Interviewer: Which surface of the target does this antibody cover?

Designer: The target is a halobacterial output domain-containing protein from Haloarcula, possibly just one domain of it. The site takes in a strand and loop near the N-terminus, several helical stretches with acidic side chains, and a short connecting loop. Every structure and outcome here is a model's prediction, and none has been checked by experiment.

Interviewer: The target sequence is: MKRPVDPSTPVHIAVKETIAALEDCHPTQLGSLEMVVDGERLDAVLDAPSEELPMLFQYCGYTVSVDDTGTLCVEN

The starting antibody Fv, with each chain numbered sequentially, is: VH: QVHLVQSGAEVKKPGASVKVSCKASGYTVTDNPIHWVRQAPGQRLEWMGWIHLGRRAQRYSQKFQDRVTITRDTSASTAYMELSSLRSEDTAVYYCALIDYDSDYNTLSIWGQGTMVTVSS VL: DIVMTQSPDSLAVSLGERATINCKSSQNLSQFSKGIIRLAWYQQKPGQPPKLLFYWASSRASGVPDRFSGSGSGTDFTLTISSLQAEDVAVYYCHQNGDQPYTFGGGTKVEIK

A model of the two together, with the target as the first chain:
């Protein structure tokens, strides 16, 4: 699943909302995102140098990436 | 904990401009836009627009885009809302608000105390 | 623009009794699966900023008493206070953040009968 991050939504919230939709559950039922990724670094991802992108991690059994165009990709 | 502190009340004449400040204190992140919302006496809340403190992104409500300018000072963690060509119907409390960064939702939950702007001749 | 319509405009309820507030949106606010409905409820007391009660229609914000509940989907939403307390006297607003401009309902004033 690929989508642009809504500019009005913090990246960590967009990640949880996307995976909650895929899991057909409430975002508060997901495990702690802080256990798998630095939340400050994730939410600053769109300001990161291009050589540090895409940012990539595993969460809730999905491979999550954010690229330098602000596109969120969630795959299992 | 993030707190939003707004500048004090203002009294203006029709045709003037007003500039309201909103300082985010505590934890500050670049990916959390500050929104501006106003409320005229006895009326519903009305969304005006938002700006990121760090990213070059902002959006205006079409109703206000010709008269409102939302700006920021990233180093001061402060957003500003300037409304020009004031009319008596612009008399309202002006709020800034943002999403709780540590939350799981994108709903406005942290609000400034409000700034009363009175426009009278 | 998404129009948010609340009913009633005002509501007088005896202490300890149930208060029911309705909100209708002009468009479907369920853009994702069941956990993500772009509808919020706010409580506002005189001279104070709005206080968030519910997000995603039915999800309770931190510090909101259990007597409050939110429900609904699609275009029809309800805020319920199961046992009204004196501190619940306020104006209540529904709000959509699904599409810009983000819009609020007209409010429901809750008073003690």
């Amino acid at each position: 699943m690929k989508r642009p991050v809504d500019p009005s939504t913090p990246v960590h919230i967009a990640v949880k909302e996307t995976i909650a939709a895929l899991e057909d559950c409430h975002p508060t039922q997901l495990g702690s995102l802080e256990m798998v990724v630095d939340g400050e670094r994730l939410d600053a991802v769109l300001d990161a140098p291009s050589e540090e992108l895409p940012m990539l991690f595993q969460y809730c059994g999905y491979t999550v990436s954010v690229d330098d165009t602000g596109t969120l990709c969630v795959e299992n | 904990q993030v707190h939003l502190v707004q500048s004090g009340a203002e009294v203006k004449k029709p045709g003037a401009s007003v500039k309201v400040s909103c300082k985010a204190s505590g934890y500050t992140v670049t990916d959390n836009p500050i929104h501006w919302v106003r409320q005229a006496p006895g009326q519903r809340l009305e969304w005006m627009g938002w700006i990121h403190l760090g990213r070059r992104a902002q959006r205006y409500s079409q109703k206000f885009q010709d008269r409102v300018t939302i700006t920021r000072d990233t180093s001061a963690s402060t957003a500003y809302m300037e409304l020009s060509s004031l009319r008596s119907e612009d008399t309202a409390v002006y709020y800034c608000a943002l999403i709780d960064y540590d939350s799981d939702y994108n709903t406005l939950s942290i609000w400034g105390q409000g700034t009363m702007v009175t426009v009278s001749s | 623009d998404i129009v948010m319509t609340q009913s009633p405009d005002s509501l007088a309820v005896s202490l300890g009794e149930r208060a029911t507030i309705n909100c209708k949106s002009s468009q479907n606010l369920s853009q994702f699966s069941k956990g993500i409905i772009r509808l919020a409820w706010y409580q506002q007391k005189p001279g104070q900023p709005p206080k968030l009660l519910f997000y995603w229609a039915s999800s309770r914000a931190s510090g909101v008493p259990d007597r409050f509940s939110g429900s609904g989907s699609g275009t029809d939403f309800t805020l319920t206070i199961s046992s009204l307390q004196a501190e619940d006297v306020a104006v209540y607003y529904c709000h959509q953040n699904g599409d810009q401009p983000y819009t609020f309902g007209g409010g429901t004033k809750v008073e003690i009968k």

The first step is heavy-chain T30→R, in CDR-H1. What does the threonine touch?

Designer: That is unknown, because the starting design has no reliable placement on the target. With the mutation, predicted affinity increases, and this becomes the working design. R30 only grazes target D47. A positive charge may suit this acidic patch, but so faint a contact explains little.

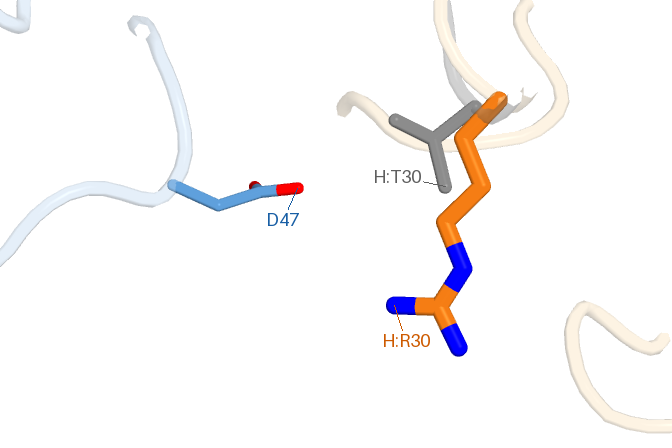
Heavy-chain T30→R near target D47, with the old side chain gray, the new one orange and target residues blue. Only one of the repeated predictions is pictured each time, with dashes for its possible hydrogen bonds; the discussion ignores those that don't recur across predictions.

Interviewer: What about heavy-chain Y101→R / light-chain G35→T?

Designer: Y101, in CDR-H3, lies against target P10 and H12 and hydrogen-bonds to H12 and D43. G35, in CDR-L1, has no lasting contact. The pair is predicted to bind worse and is dropped. R101 forms a salt bridge with D43 but gives up the packing on P10 and H12, while T35 reaches target C25 and H26. The lost ring may be the cost, though this step cannot separate the mutations.

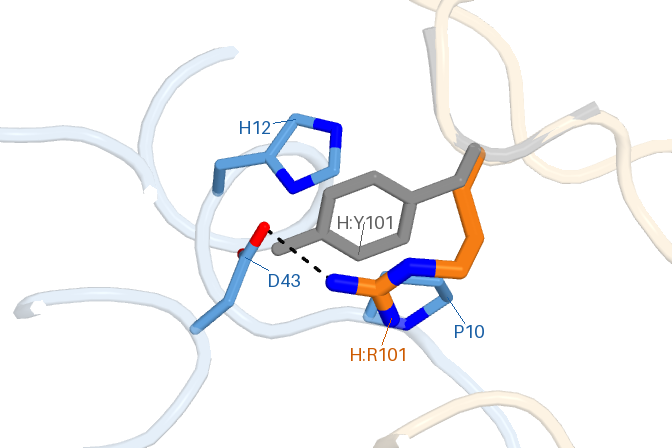
Heavy-chain Y101→R with target P10, H12 and D43.

Interviewer: And heavy-chain A57→W / D104→M?

Designer: A57, in CDR-H2, brushes target P7. D104, in CDR-H3, makes a salt bridge with target K16 and rests on T28. Predicted affinity decreases, so neither stays. The variant cannot be placed with confidence. Methionine cannot pair with the lysine's charge, and tryptophan may crowd the loop, so either could be responsible.

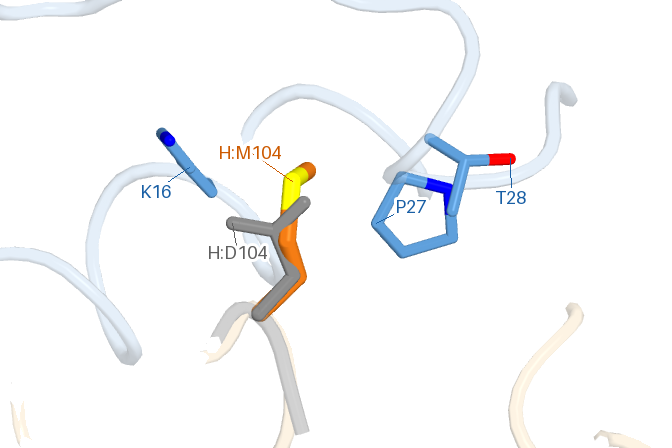
Heavy-chain D104→M with target K16, P27 and T28.

Interviewer: How does heavy-chain N106→S / light-chain W56→L fare?

Designer: N106, in CDR-H3, touches and hydrogen-bonds to target T9, and W56, in CDR-L2, covers target H26 and P27. This variant is predicted to bind far worse and is discarded. Its position on the target becomes uncertain. Leucine probably cannot replace the tryptophan's broad, flat face, although the serine may contribute too.

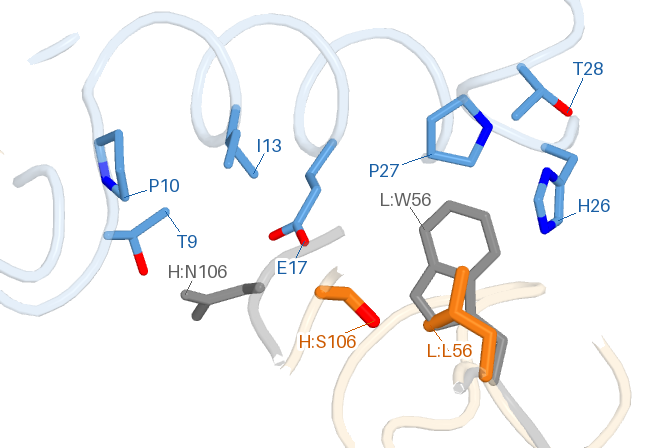
Heavy-chain N106→S / light-chain W56→L, laid onto the earlier design's pose, with target T9, H26, P27 and their neighbors.

Interviewer: Take heavy-chain D31→Y / light-chain G35→T.

Designer: D31, in CDR-H1, touches target P10 and hydrogen-bonds to the V11 backbone, but sits close to the like charge of D43. G35 still has no stable partner. Predicted affinity increases, and both mutations join the working design. Y31 lies against target D43 and A44, T35 meets C25 and H26, and heavy-chain H52 gains a hydrogen bond to the target's P7 backbone. Relieving repulsion and filling space beside a glycine could both help.

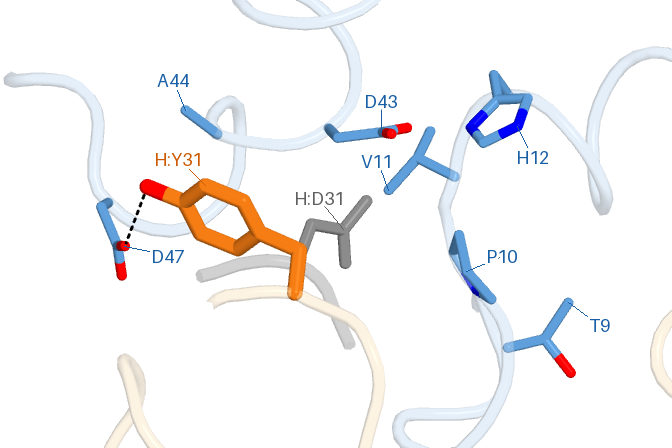
Heavy-chain D31→Y with target P10, V11, D43, A44 and nearby residues.

Interviewer: What happens with heavy-chain Y101→R / light-chain Q31→Y?

Designer: Y101 now packs against target P10, H12 and D43, with hydrogen bonds to the last two. Q31, in CDR-L1, makes no consistent contact. The model predicts worse binding, so the working design stands. R101 pairs with D43 and touches H12 and E40, but leaves P10, and heavy-chain D104 slips off target T28. The new light-chain tyrosine finds no partner, which points suspicion at the arginine.

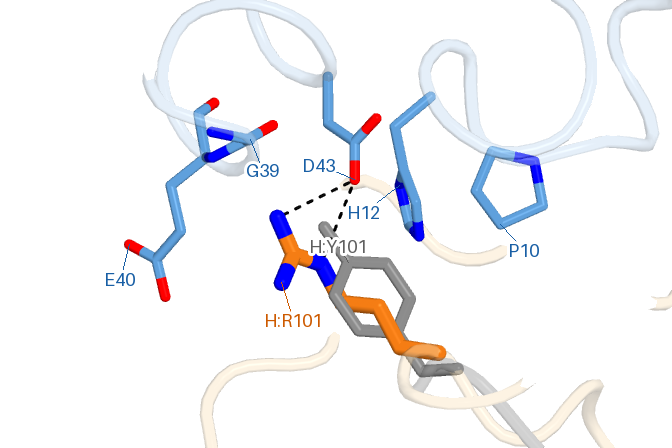
Heavy-chain Y101→R with target P10, H12, E40 and D43.

Interviewer: And heavy-chain Y101→R alone?

Designer: The tyrosine starts with those same contacts to P10, H12 and D43. Predicted affinity decreases, and the mutation is set aside. Arginine makes its salt bridge with D43 and a hydrogen bond to the target's G39 backbone, but again loses P10. Here the cost belongs to this mutation. A flexible, charged side chain seems to fit less well than the ring, even beside an acid.

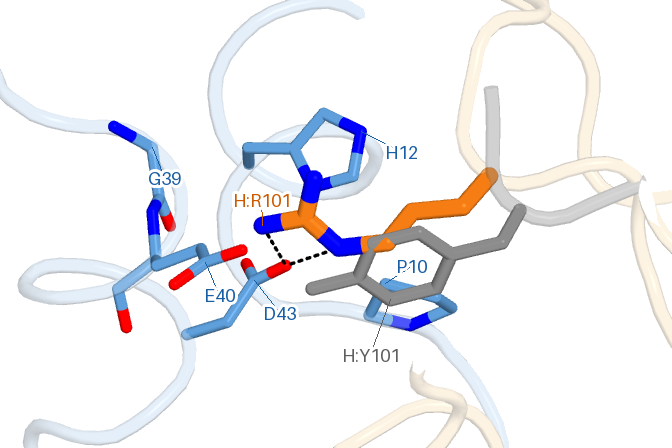
Heavy-chain Y101→R with target P10, H12, G39 and D43.

Interviewer: What about heavy-chain P33→H / N106→R?

Designer: P33, in CDR-H1, sits against target S8, and N106 has its hydrogen bond to T9. Predicted affinity falls sharply, and both are rejected. No dependable pose emerges. The larger side chains may crowd the target's N-terminal loop, and removing proline may also loosen CDR-H1.

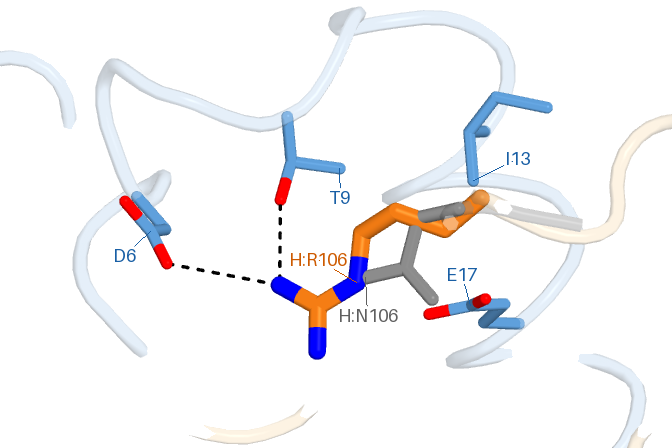
Heavy-chain N106→R with target D6, T9, I13 and E17.

Interviewer: What does light-chain Q100→Y do?

Designer: Q100, in CDR-L3, only skims target D6 and S8. Predicted affinity is essentially unchanged, so the glutamine stays. Tyrosine hydrogen-bonds to both residues and packs against D6, while heavy-chain D104 loses target T28. The gain and loss may offset each other.

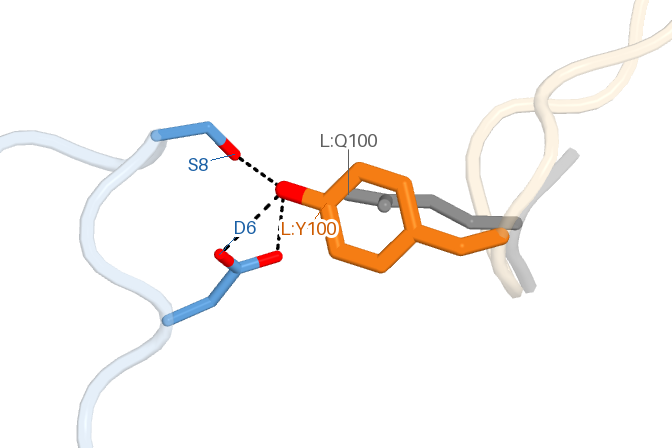
Light-chain Q100→Y with target D6 and S8.

Interviewer: And light-chain I36→V / Q100→Y?

Designer: I36, in CDR-L1, rests on target E17 and P27, and Q100 is just within reach of D6 and S8. Together they are predicted to bind better, and both are carried forward. V36 keeps the isoleucine's partners, Y100 makes its hydrogen bonds, and light-chain W56 gains target T28. Since the tyrosine alone is neutral, the valine or the combination seems to matter, perhaps because a smaller side chain lets the light chain settle closer.

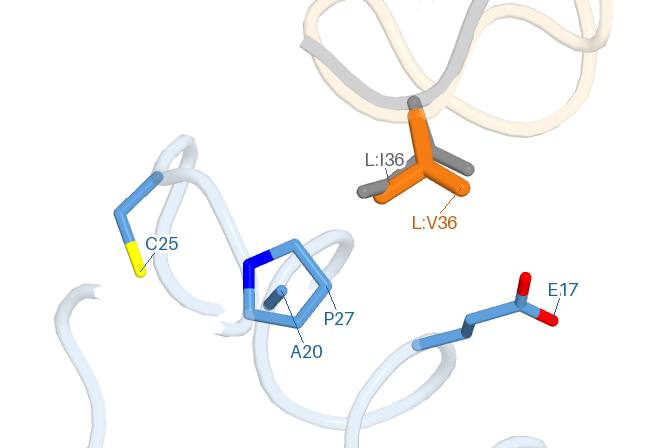
Light-chain I36→V with target E17, A20, C25 and P27.

Interviewer: How does heavy-chain Y101→R / light-chain Q31→Y do on this working design?

Designer: Y101 still spans target P10, H12 and D43, and Q31 still has no regular contact. This time the prediction is for far worse binding, and neither is kept. R101 pairs with D43 but loses the packing on P10 and H12, and the light-chain tyrosine remains unengaged. Heavy-chain D104 also loses target P27, and N106 loses T9, suggesting a disturbance along CDR-H3.

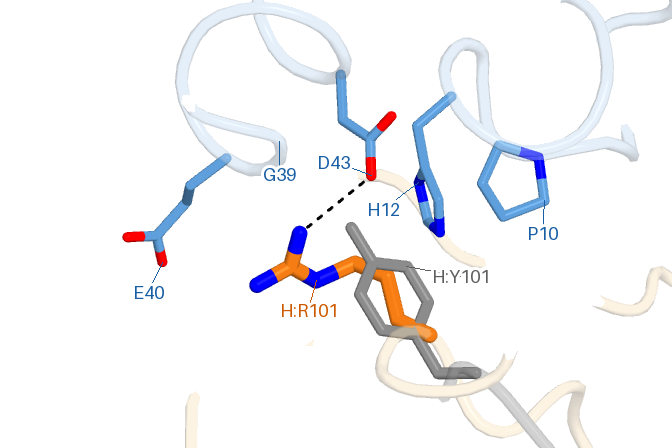
Heavy-chain Y101→R with target P10, H12, E40 and D43.

Interviewer: Consider heavy-chain N106→A / light-chain F32→L.

Designer: N106 hydrogen-bonds to target T9, and F32, in CDR-L1, lies against target R3 and A21. Predicted affinity increases, and the working design takes both. A106 lightly touches target I13 and E17, L32 packs against R3 and E17, and light-chain V36 gains A20 and A21. The backbone hydrogen bond to target H12 passes from heavy-chain Y101 to S103, and H52 loses its bond to P7. Smaller side chains may allow a snugger fit around the helix, though neither can be credited separately. The asparagine's hydrogen bond appears dispensable, so the earlier losses involving that position probably have other causes.

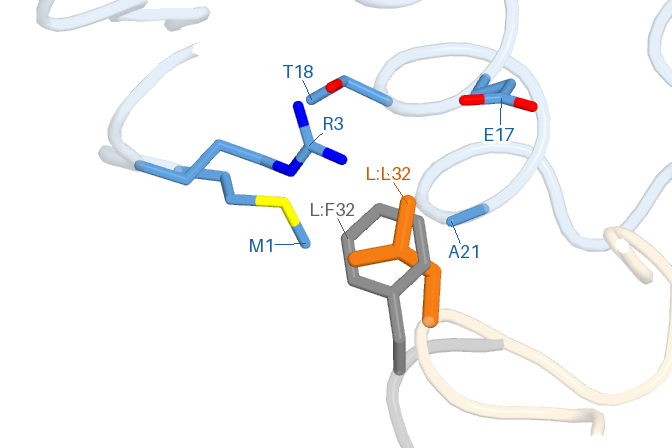
Light-chain F32→L with target R3, E17, A21 and nearby residues.

Interviewer: What about heavy-chain P33→K / light-chain R38→Y?

Designer: P33 contacts target S8. R38, in CDR-L1, forms a salt bridge with target E17 and a hydrogen bond to T9. A large decrease in predicted affinity follows, and the pair is discarded. The model cannot settle on a placement. Tyrosine removes the charge facing E17, and the proline is again replaced by something larger, so both are plausible causes.

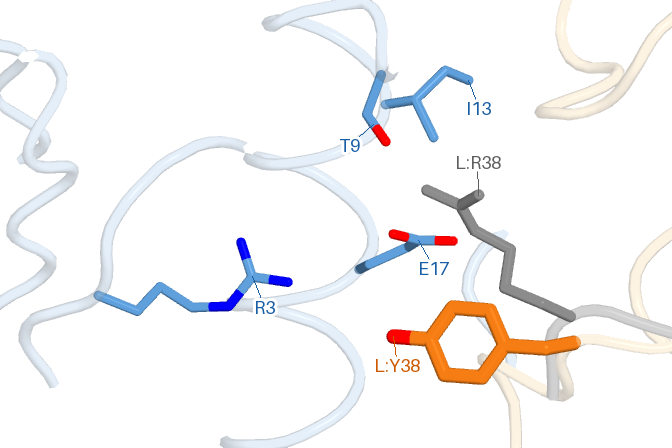
Light-chain R38→Y, laid onto the earlier design's pose, with target R3, T9, I13 and E17.

Interviewer: And light-chain T35→V / Y100→Q?

Designer: T35 touches target C25 and hydrogen-bonds to its backbone, while Y100 hydrogen-bonds to D6 and S8. The variant is predicted to bind much worse, so both residues stay as they are. Valine touches D24, C25 and H26 but has no hydroxyl for that bond, and glutamine hardly reaches D6 and S8. Light-chain W56 also loses target I13, and S58 its hydrogen bond to H26. Losing polar anchors on both sides of the light chain probably explains the drop.

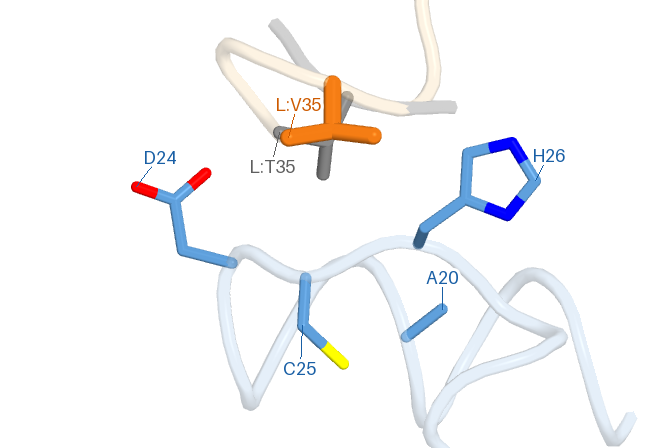
Light-chain T35→V with target A20, D24, C25 and H26.

Interviewer: What about heavy-chain D104→G?

Designer: D104 lies against target K16 and forms a salt bridge with it. Predicted affinity decreases, and the aspartate is retained. Glycine only brushes H12 and I13, and heavy-chain S103 loses its backbone hydrogen bond to H12. As with methionine, the charge pair is removed, which suggests it helps hold CDR-H3 in place.

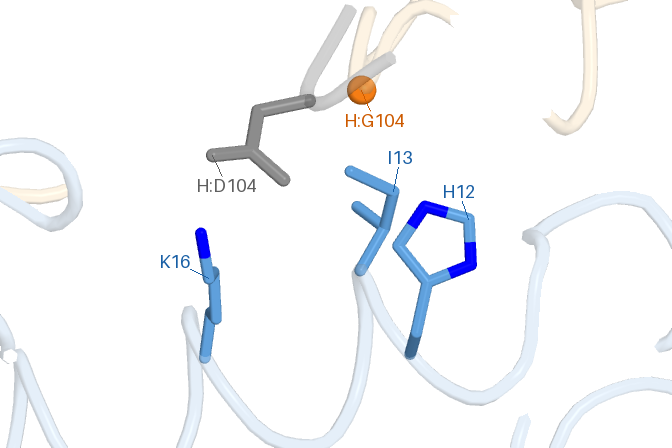
Heavy-chain D104→G with target H12, I13 and K16.

Interviewer: Which design comes out best overall?

Designer: It carries heavy-chain T30→R / D31→Y / N106→A and light-chain F32→L / G35→T / I36→V / Q100→Y. It is predicted to bind far better than the start, with a confidently modelled interface.

Its sequence is: VH: QVHLVQSGAEVKKPGASVKVSCKASGYTVRYNPIHWVRQAPGQRLEWMGWIHLGRRAQRYSQKFQDRVTITRDTSASTAYMELSSLRSEDTAVYYCALIDYDSDYATLSIWGQGTMVTVSS VL: DIVMTQSPDSLAVSLGERATINCKSSQNLSQLSKTVIRLAWYQQKPGQPPKLLFYWASSRASGVPDRFSGSGSGTDFTLTISSLQAEDVAVYYCHQNGDYPYTFGGGTKVEIK

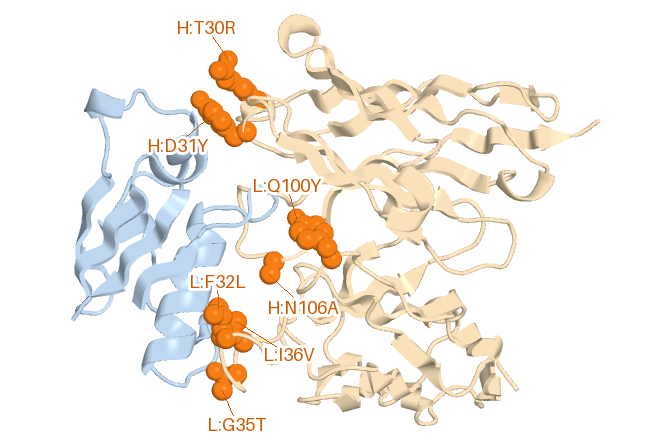
The final complex, with the target pale blue, the binder pale orange and side chains that differ from the start as orange spheres.

Interviewer: What does this target want from a binder?

Designer: The predictions favor opposite charges at particular spots: heavy-chain D104 facing target K16, light-chain R38 facing E17, and heavy-chain R55 facing D47. They favor aromatic rings at heavy-chain Y31 and Y101, against target A44 and D43, and at light-chain W56, across I13, E17 and H26 to T28.

Hydroxyls suit the target's loops, with light-chain T35 bonding to the C25 backbone and Y100 and Y102 reaching the D6 to S8 stretch. Modest nonpolar side chains suit the helix around E17, as at light-chain L32 and V36 and heavy-chain A106.

The predictions argue against arginine at heavy-chain 101 and against removing the acid at heavy-chain 104. Less certainly, because those mutations come in pairs, they discourage an acid at heavy-chain 31 and replacing heavy-chain P33 or light-chain R38 and W56.